Fitting a nanobody to a Mycolicibacterium helix-turn-helix protein

The surface this nanobody covers is a patch of helices, strands and loops on a helix-turn-helix domain protein from Mycolicibacterium. All structures and changes in binding described here are computed, and none has been checked by experiment.

Target: MENTRVDEAAAYFADRLRTLMGGHLAVQPRTGRQRRVTPLSVHRMLQVEHPDLKLSQTQWYRYCNGVASPRLNEVCAVADIFGVTPSYFVRDTHPH

Starting nanobody: EVQLLESGGGLVQPGGSLRLSCAASGRSISLYIMAWFRQAPGKERELVSEISRRGDTNYADSVKGRFTISRDNSKNTLYLQMNSLKPEDTAVYYCNALTRSGGRFYEYWGQGTLVTVSS

Co-folded model of the target and the binder:
Amino acid sequence: MENTRVDEAAAYFADRLRTLMGGHLAVQPRTGRQRRVTPLSVHRMLQVEHPDLKLSQTQWYRYCNGVASPRLNEVCAVADIFGVTPSYFVRDTHPH
Amino acid sequence: EVQLLESGGGLVQPGGSLRLSCAASGRSISLYIMAWFRQAPGKERELVSEISRRGDTNYADSVKGRFTISRDNSKNTLYLQMNSLKPEDTAVYYCNALTRSGGRFYEYWGQGTLVTVSS
Repeated sequence: MENTRVDEAAAYFADRLRTLMGGHLAVQPRTGRQRRVTPLSVHRMLQVEHPDLKLSQTQWYRYCNGVASPRLNEVCAVADIFGVTPSYFVRDTHPH
Repeated sequence: EVQLLESGGGLVQPGGSLRLSCAASGRSISLYIMAWFRQAPGKERELVSEISRRGDTNYADSVKGRFTISRDNSKNTLYLQMNSLKPEDTAVYYCNALTRSGGRFYEYWGQGTLVTVSS
């Protein structure tokens, strides 16, 4: 794969994912402290809810770090996990 | 909502076996993806094994063939059978429950049980 300069889409996906993960909680009852959903917990959910993706943990972390762009079906699966539309992860860019 | 309590940890010699239990209360474990994690001193917590709501299992490469995750929904209990233990398996083992509802993740942890594998 050529390392193109289309990192903007990869970075956008990673940023939107980070925002969604920050909005989800594991409650600590005695402190009320919010714990974020982690990249690992999302991958665990993808493995069991969308097993046909066959998405390795290594490739998933590349998506989370914005160094690779997910395939369209992977974007759809992540959107399903979080209850958002796939367009949440796709920047509404210039009308090209 | 769900409370998780691990037991069964202890001191064991290399090559030995232990069975960990995670008793759940408040909610049925059938509603969750259940997992065992472990954390050795000075290291990050790592996924050891998980079992989906449908019963599909995954294992870390370092434990495949030696560890078996299982659950008994009637006893609301998750198990980890650990065989052929190595010093590298020494860690605090944590029970974990994960579910998704309304686009949100709900994740719960037990307090942990210590496993020490030493001569």

Residues are numbered consecutively along each chain, not by an antibody scheme. Every mutation is in the nanobody, whose binding loops are CDR1, CDR2 and CDR3. Each trial modifies the best design so far and is compared with it. The starting design cannot be placed reliably on the target.

What happens with alanine in place of Ile33, in CDR1?

Result: predicted affinity is about the same. Neither version settles into a reliable position, so there are no contacts to compare, and the starting design stays.

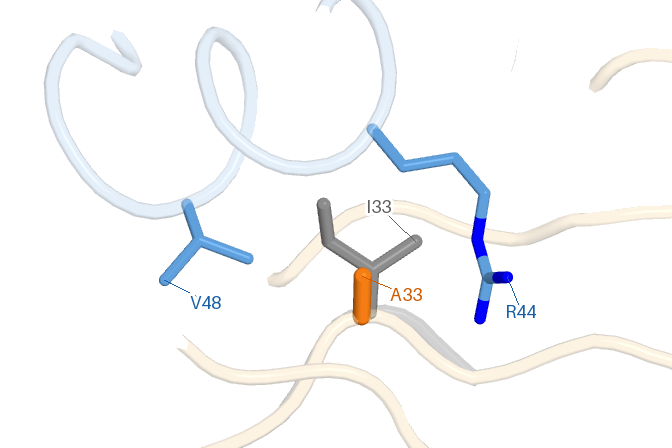
Alanine in place of Ile33 beside target Arg44 and Val48, with the old side chain gray, the new one orange and the target's residues blue. Each close-up shows one of several predicted models, with close polar atoms joined by dashes; only those that persist from model to model count as bonds in the text.

How about aspartate in place of Ile33?

Result: this is expected to hurt, and isoleucine stays. A charge may suit this position less than a hydrocarbon does, but with both placements uncertain, contacts cannot tell us.

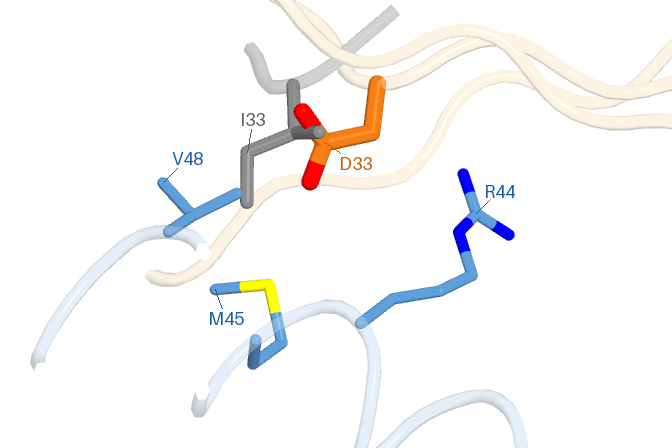
Aspartate in place of Ile33, with target Arg44, Met45 and Val48.

What does asparagine in place of Ser52, in CDR2, do?

Result: predicted affinity increases greatly, and the mutation is carried forward. The nanobody now takes up a well-defined position. Asn52 itself only grazes the target's Val48, too little to explain the gain; perhaps its amide steadies the loop.

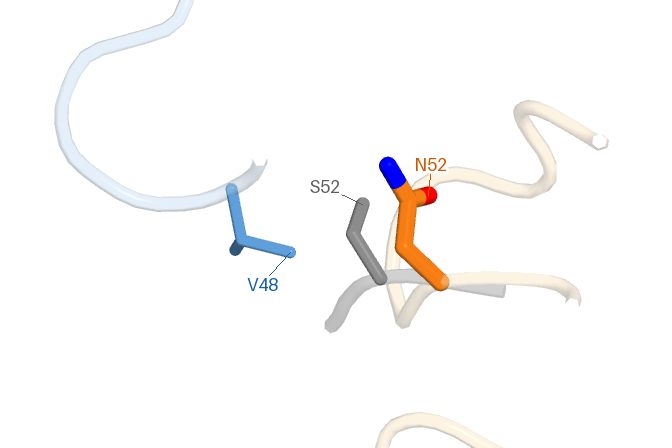
Asparagine in place of Ser52, with target Val48.

Now suppose we put serine in place of Ile33, threonine in place of Glu50 and serine in place of Arg54 (both CDR2), and tryptophan in place of Tyr108 (CDR3)?

Result: the variant is far inferior by the score and is dropped. Ile33 had rested against the target's Met45 and Val48, Glu50 formed a salt bridge with its Arg44, Arg54 hydrogen-bonded to its Val48 backbone, and Tyr108 lay against its Pro29. Now no reliable placement emerges. Shortening three contacting side chains plausibly matters, but we cannot single one out.

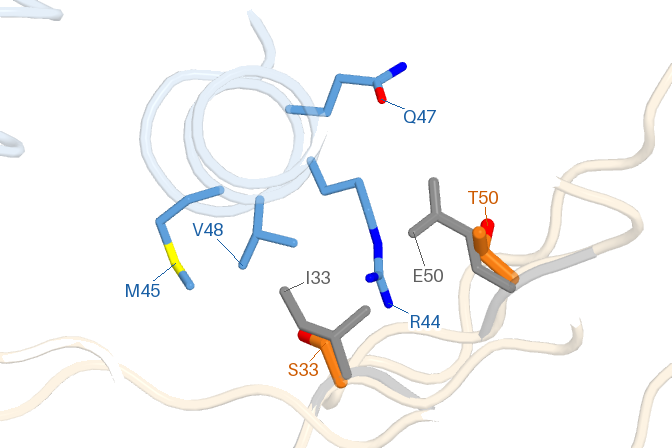
Serine in place of Ile33 and threonine in place of Glu50, with target Arg44, Met45, Gln47 and Val48.

What about leucine in place of Phe105, in CDR3?

Result: this is predicted to boost binding, and it is kept. The ring touched the target's Val37, Ser41, Val42, Met45, Ile81 and Phe82; leucine here meets Val37, Val42 and Met45. Meanwhile the nanobody's Arg100 gains a hydrogen bond to the target's Asp80 backbone. A smaller hydrophobic group may let the loop seat better, even while touching less.

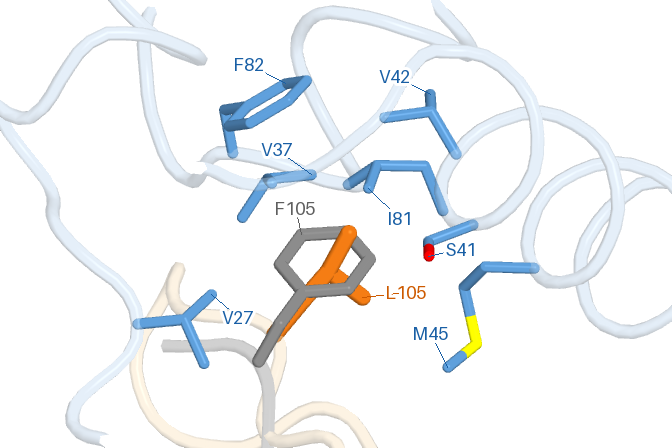
Leucine in place of Phe105, with target Val37, Ser41, Val42, Met45, Ile81 and Phe82.

Within CDR3, what follows from serine in place of Thr99, glutamate in place of Arg100, tyrosine in place of Arg104 and tryptophan in place of Tyr108?

Result: predicted affinity decreases sharply, and the set is discarded. The placement becomes uncertain. Thr99 had only brushed the target's Met45, and Arg104 and Tyr108 had no lasting contact in that model. Arg100, however, formed salt bridges with the target's Glu49 and Asp80. Putting a negative charge beside those acids is a likely culprit, though it is not tested alone.

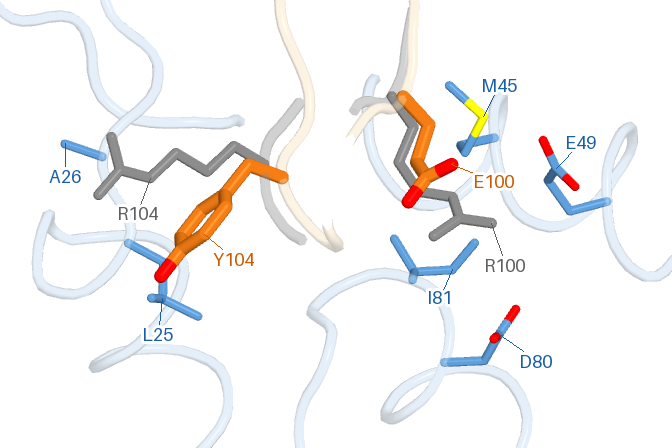
Glutamate in place of Arg100 and tyrosine in place of Arg104, with target Leu25, Ala26, Met45, Glu49, Asp80 and Ile81.

And leucine in place of Ile33, together with isoleucine in place of Thr99, asparagine in place of Arg100 and histidine in place of Gly103, also in CDR3?

Result: the combination is superior by the score and becomes the best design so far. Leu33 keeps contact with the target's Val48 and trades Met45 for Arg44, while position 99 still just brushes Met45. Asn100 gives up arginine's salt bridges but hydrogen-bonds to the target's Glu49 and Ile81 backbone. Where glycine scarcely reached the target, His103 lies against Phe82 and Gly83 and hydrogen-bonds to the Asp80 and Gly83 backbones. These polar links may explain the gain, but the credit belongs to the set.

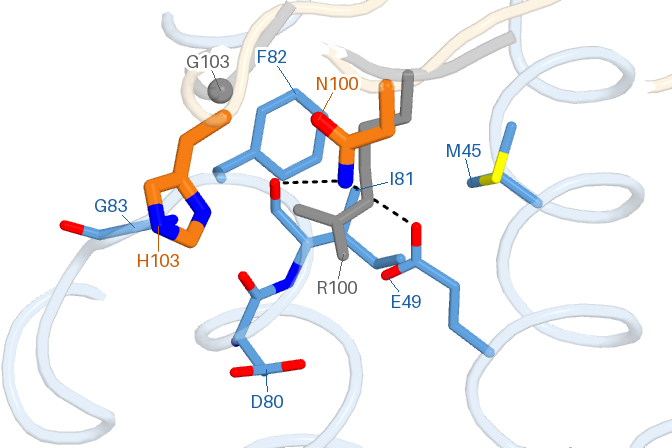
Asparagine in place of Arg100 and histidine in place of Gly103, with target Met45, Glu49, Asp80, Ile81, Phe82 and Gly83.

How does phenylalanine in place of Leu98, in CDR3, fare?

Result: it is expected to hurt badly, so leucine stays. Leucine nestled against the target's Ser41, Arg44 and Met45. The ring exchanges Arg44 for Val37, and the whole nanobody shifts. Its Tyr32 gains contacts, but its framework Phe37 leaves the target's Leu40. The ring seems too bulky for the original seating.

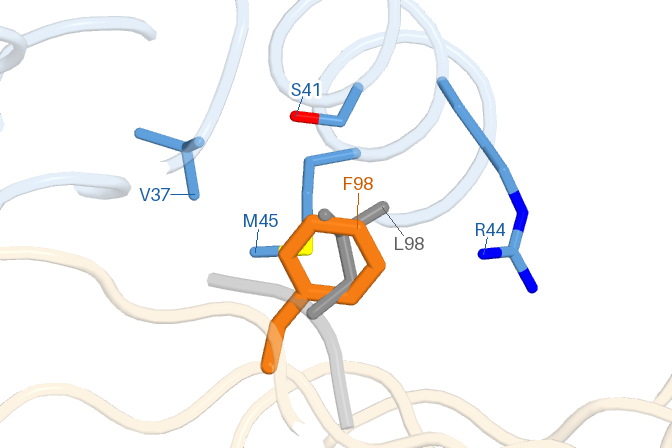
Phenylalanine in place of Leu98, with target Val37, Ser41, Arg44 and Met45.

What would you expect from tyrosine in place of Leu105?

Result: predicted affinity decreases steeply, and the mutation is dropped. In the best design so far, Leu105 sits among the target's Val37, Val42, Met45 and Ile81, its backbone hydrogen-bonded to His24. Tyrosine lies instead against Met45, Val48 and Glu49, and the shifted nanobody's Leu98 loses the target's Ser41 and Met45. A large ring with a hydroxyl apparently fits that hydrophobic cluster poorly.

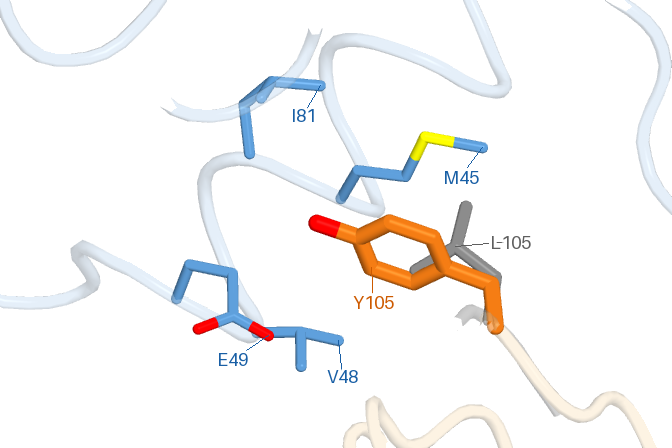
Tyrosine in place of Leu105, with target Met45, Val48, Glu49 and Ile81.

Back in CDR2, what about leucine in place of Asn52?

Result: it is predicted to diminish binding, and asparagine is retained. Leucine makes fuller contact with the target's Val48, so contacts do not explain the loss. The amide may matter for the loop's own shape.

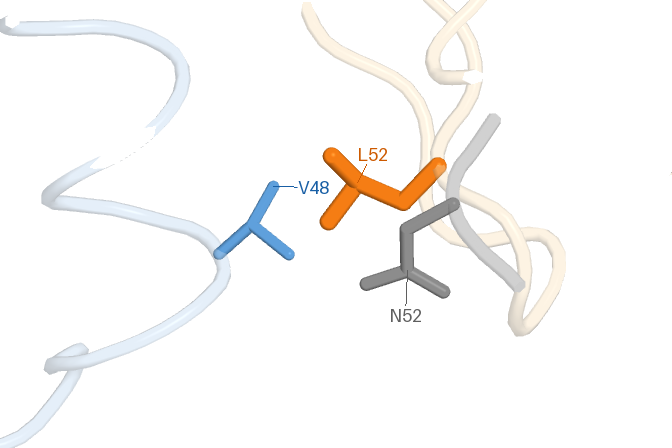
Leucine in place of Asn52, with target Val48.

What happens with arginine in place of Leu98?

Result: the variant is much inferior by the score and is set aside. Leucine's fit against the target's Ser41, Arg44 and Met45 gives way to an uncertain placement. A long, positive side chain probably suffers both crowding and repulsion beside that Arg44.

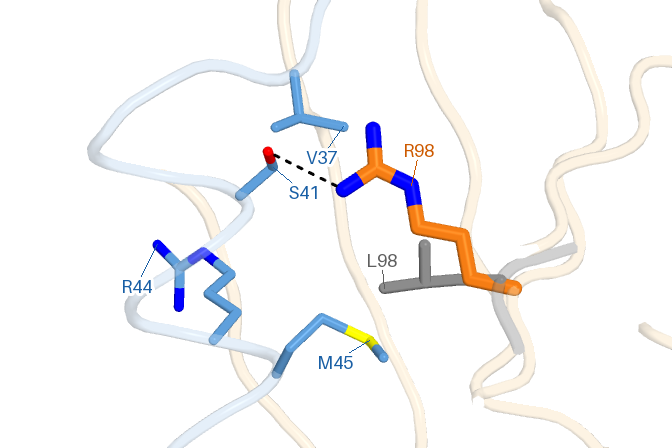
Arginine in place of Leu98, with target Val37, Ser41, Arg44 and Met45.

And phenylalanine in place of Leu105, restoring the original residue?

Result: predicted affinity decreases greatly, so leucine remains. The ring keeps leucine's hydrophobic partners and adds the target's Ser41, but the backbone hydrogen bond to its His24 disappears. The nanobody's Asn100 and Glu107 also lose hydrogen bonds, to the target's Glu49 and Ser41 respectively. The extra bulk appears to disturb its neighbours along the loop.

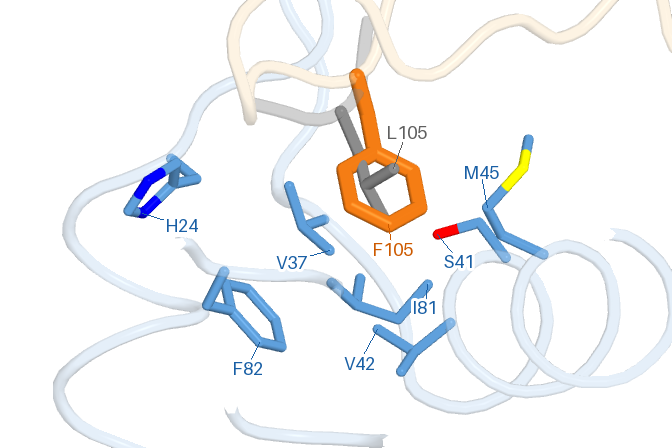
Phenylalanine in place of Leu105, with target His24, Val37, Ser41, Val42, Met45, Ile81 and Phe82.

What does valine in place of Asn100 do?

Result: it is expected to hurt considerably and is not kept. Valine touches the target's Ile81 and Phe82, but its side chain cannot make asparagine's hydrogen bonds. The nanobody shifts, and its His103 loses the link to the target's Asp80 backbone. New polar contacts elsewhere seem not to compensate.

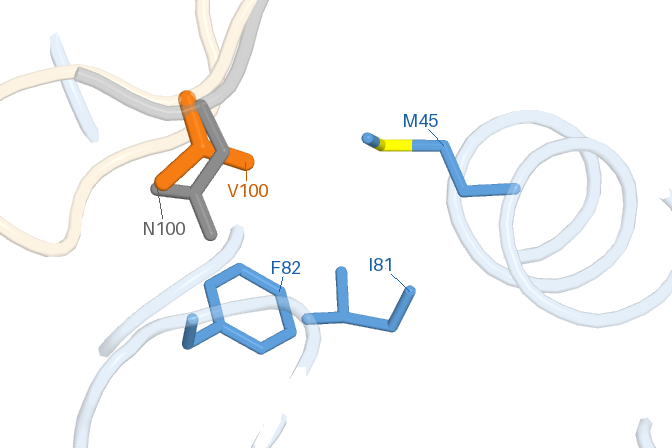
Valine in place of Asn100, with target Met45, Ile81 and Phe82.

Suppose we combine leucine in place of Arg54, phenylalanine in place of Ile99, glutamine in place of Asn100 and phenylalanine in place of Tyr108?

Result: together they are predicted to diminish binding greatly, and all are dropped. Leu54 loses arginine's hydrogen bond to the target's Val48 backbone. The longer Gln100 bonds to the target's Asp80 backbone instead of Glu49 and Ile81, while the nanobody's His103 loses its own bond there. Positions 99 and 108 keep their contacts, which points tentatively to the other two mutations.

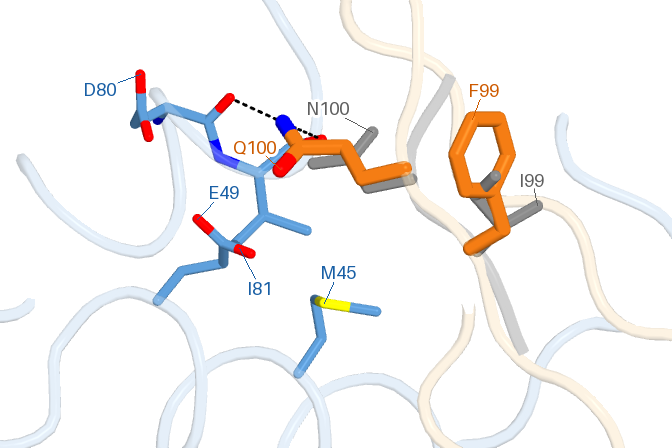
Glutamine in place of Asn100 and phenylalanine in place of Ile99, with target Met45, Glu49, Asp80 and Ile81.

What of asparagine in place of Leu33, lysine in place of Arg54, tyrosine in place of Leu105 and arginine in place of Tyr106, across all three loops?

Result: this set is far inferior by the score and is discarded. No dependable placement remains. Tyr106 had no lasting contact, but the other three all touched the target. Tyrosine at 105 was costly alone and may account for much of this.

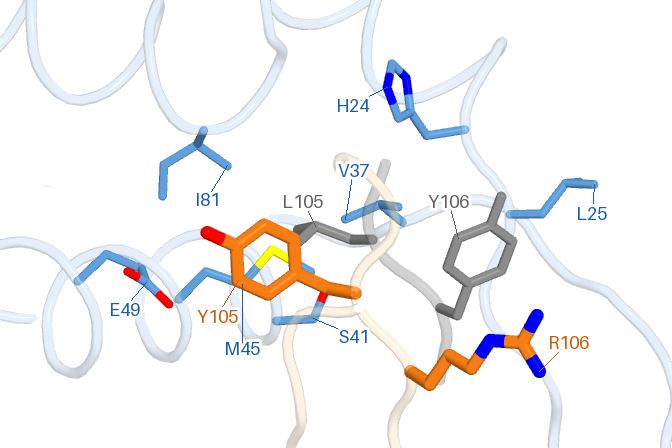
Tyrosine in place of Leu105 and arginine in place of Tyr106, with target His24, Val37, Ser41, Met45 and Ile81.

How about tryptophan in place of Asn100?

Result: predicted affinity decreases sharply, and asparagine stays. The nanobody can no longer be placed reliably. A large indole probably cannot reproduce the small amide's bridge between the target's Glu49 and Ile81.

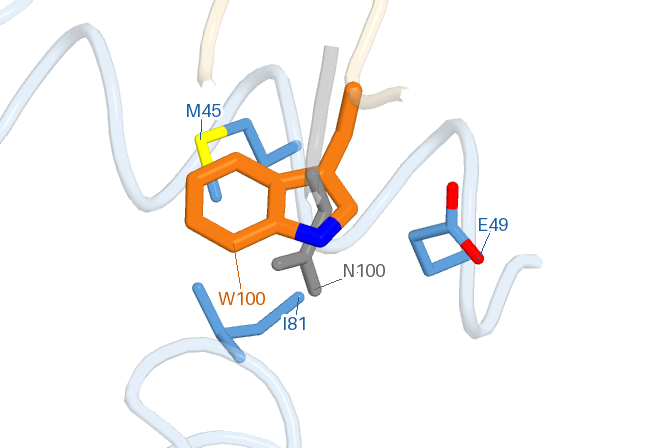
Tryptophan in place of Asn100, with target Met45, Glu49 and Ile81.

What happens with valine in place of Glu107, in CDR3?

Result: this is expected to hurt, so glutamate is retained. It formed a salt bridge with the target's Arg44, a hydrogen bond to Ser41 and a backbone pairing with Val27. Valine merely skims the target's Ala26 and Ser41, and losing those polar links likely explains the decline.

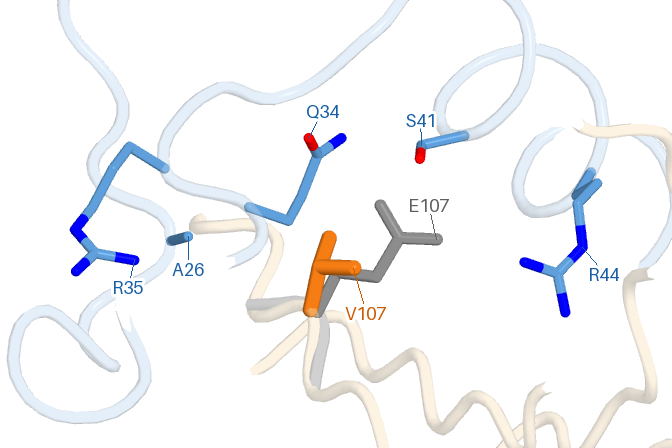
Valine in place of Glu107, with target Ala26, Ser41 and Arg44.

What comes of methionine in place of Leu33, aspartate in place of Asn52, valine in place of Leu98 and serine in place of Arg104?

Result: the group is predicted to diminish binding severely and is dropped. The placement turns uncertain. Both leucines had rested against the target's Arg44, and Arg104 had touched its His24 and hydrogen-bonded to its Gly23 backbone. Positions 52 and 98 are sensitive individually, but the blame here cannot be divided.

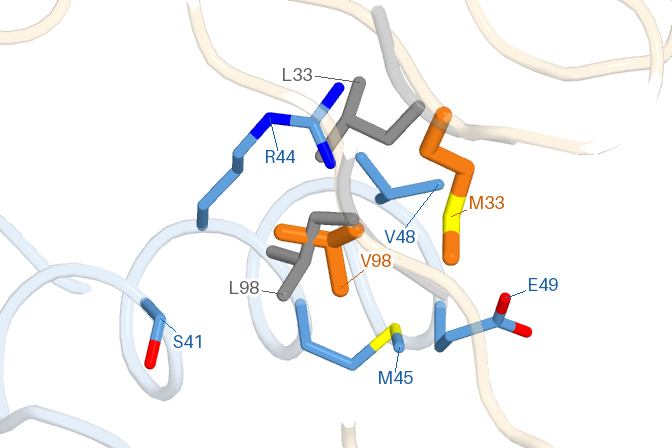
Methionine in place of Leu33 and valine in place of Leu98, with target Ser41, Arg44, Met45, Val48 and Glu49.

The best design overall carries Leu33, Asn52, Ile99, Asn100, His103 and Leu105. It is far superior to the start by the score, and its interface is modelled with confidence.

Final nanobody: EVQLLESGGGLVQPGGSLRLSCAASGRSISLYLMAWFRQAPGKERELVSEINRRGDTNYADSVKGRFTISRDNSKNTLYLQMNSLKPEDTAVYYCNALINSGHRLYEYWGQGTLVTVSS

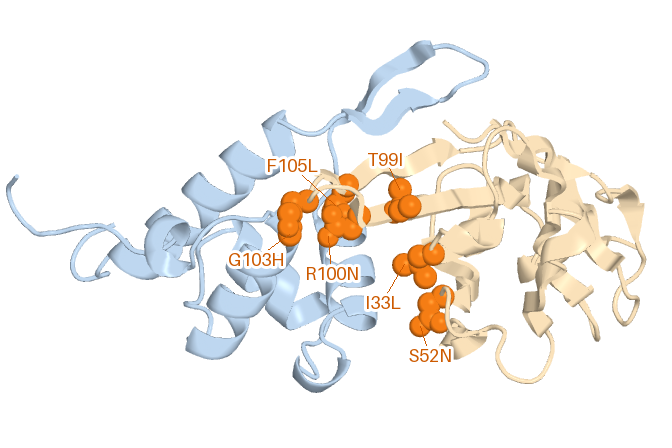
The final complex, with the target pale blue, the nanobody pale orange and side chains that differ from the start as orange spheres.

So what does this target want from a binder? The predictions favor a CDR3 with medium-sized hydrophobic side chains surrounded by well-placed polar ones. Leucine at 98 fits against the target's Ser41, Arg44 and Met45, and leucine at 105 fits among its Val37, Val42, Met45 and Ile81. The small amide of Asn100 links the target's Glu49 and Ile81, while Glu107 answers its Arg44 and Ser41. In CDR2, asparagine is favored at 52, for reasons the contacts leave open.

The nanobody's Leu33, Glu50, Arg54, His103 and Arg104 add modelled contacts, though their individual worth is untested. The predictions argue against aromatic rings at 98, 100 and 105, arginine at 98, aspartate at 33, and hydrophobic replacements for Asn52, Asn100 or Glu107.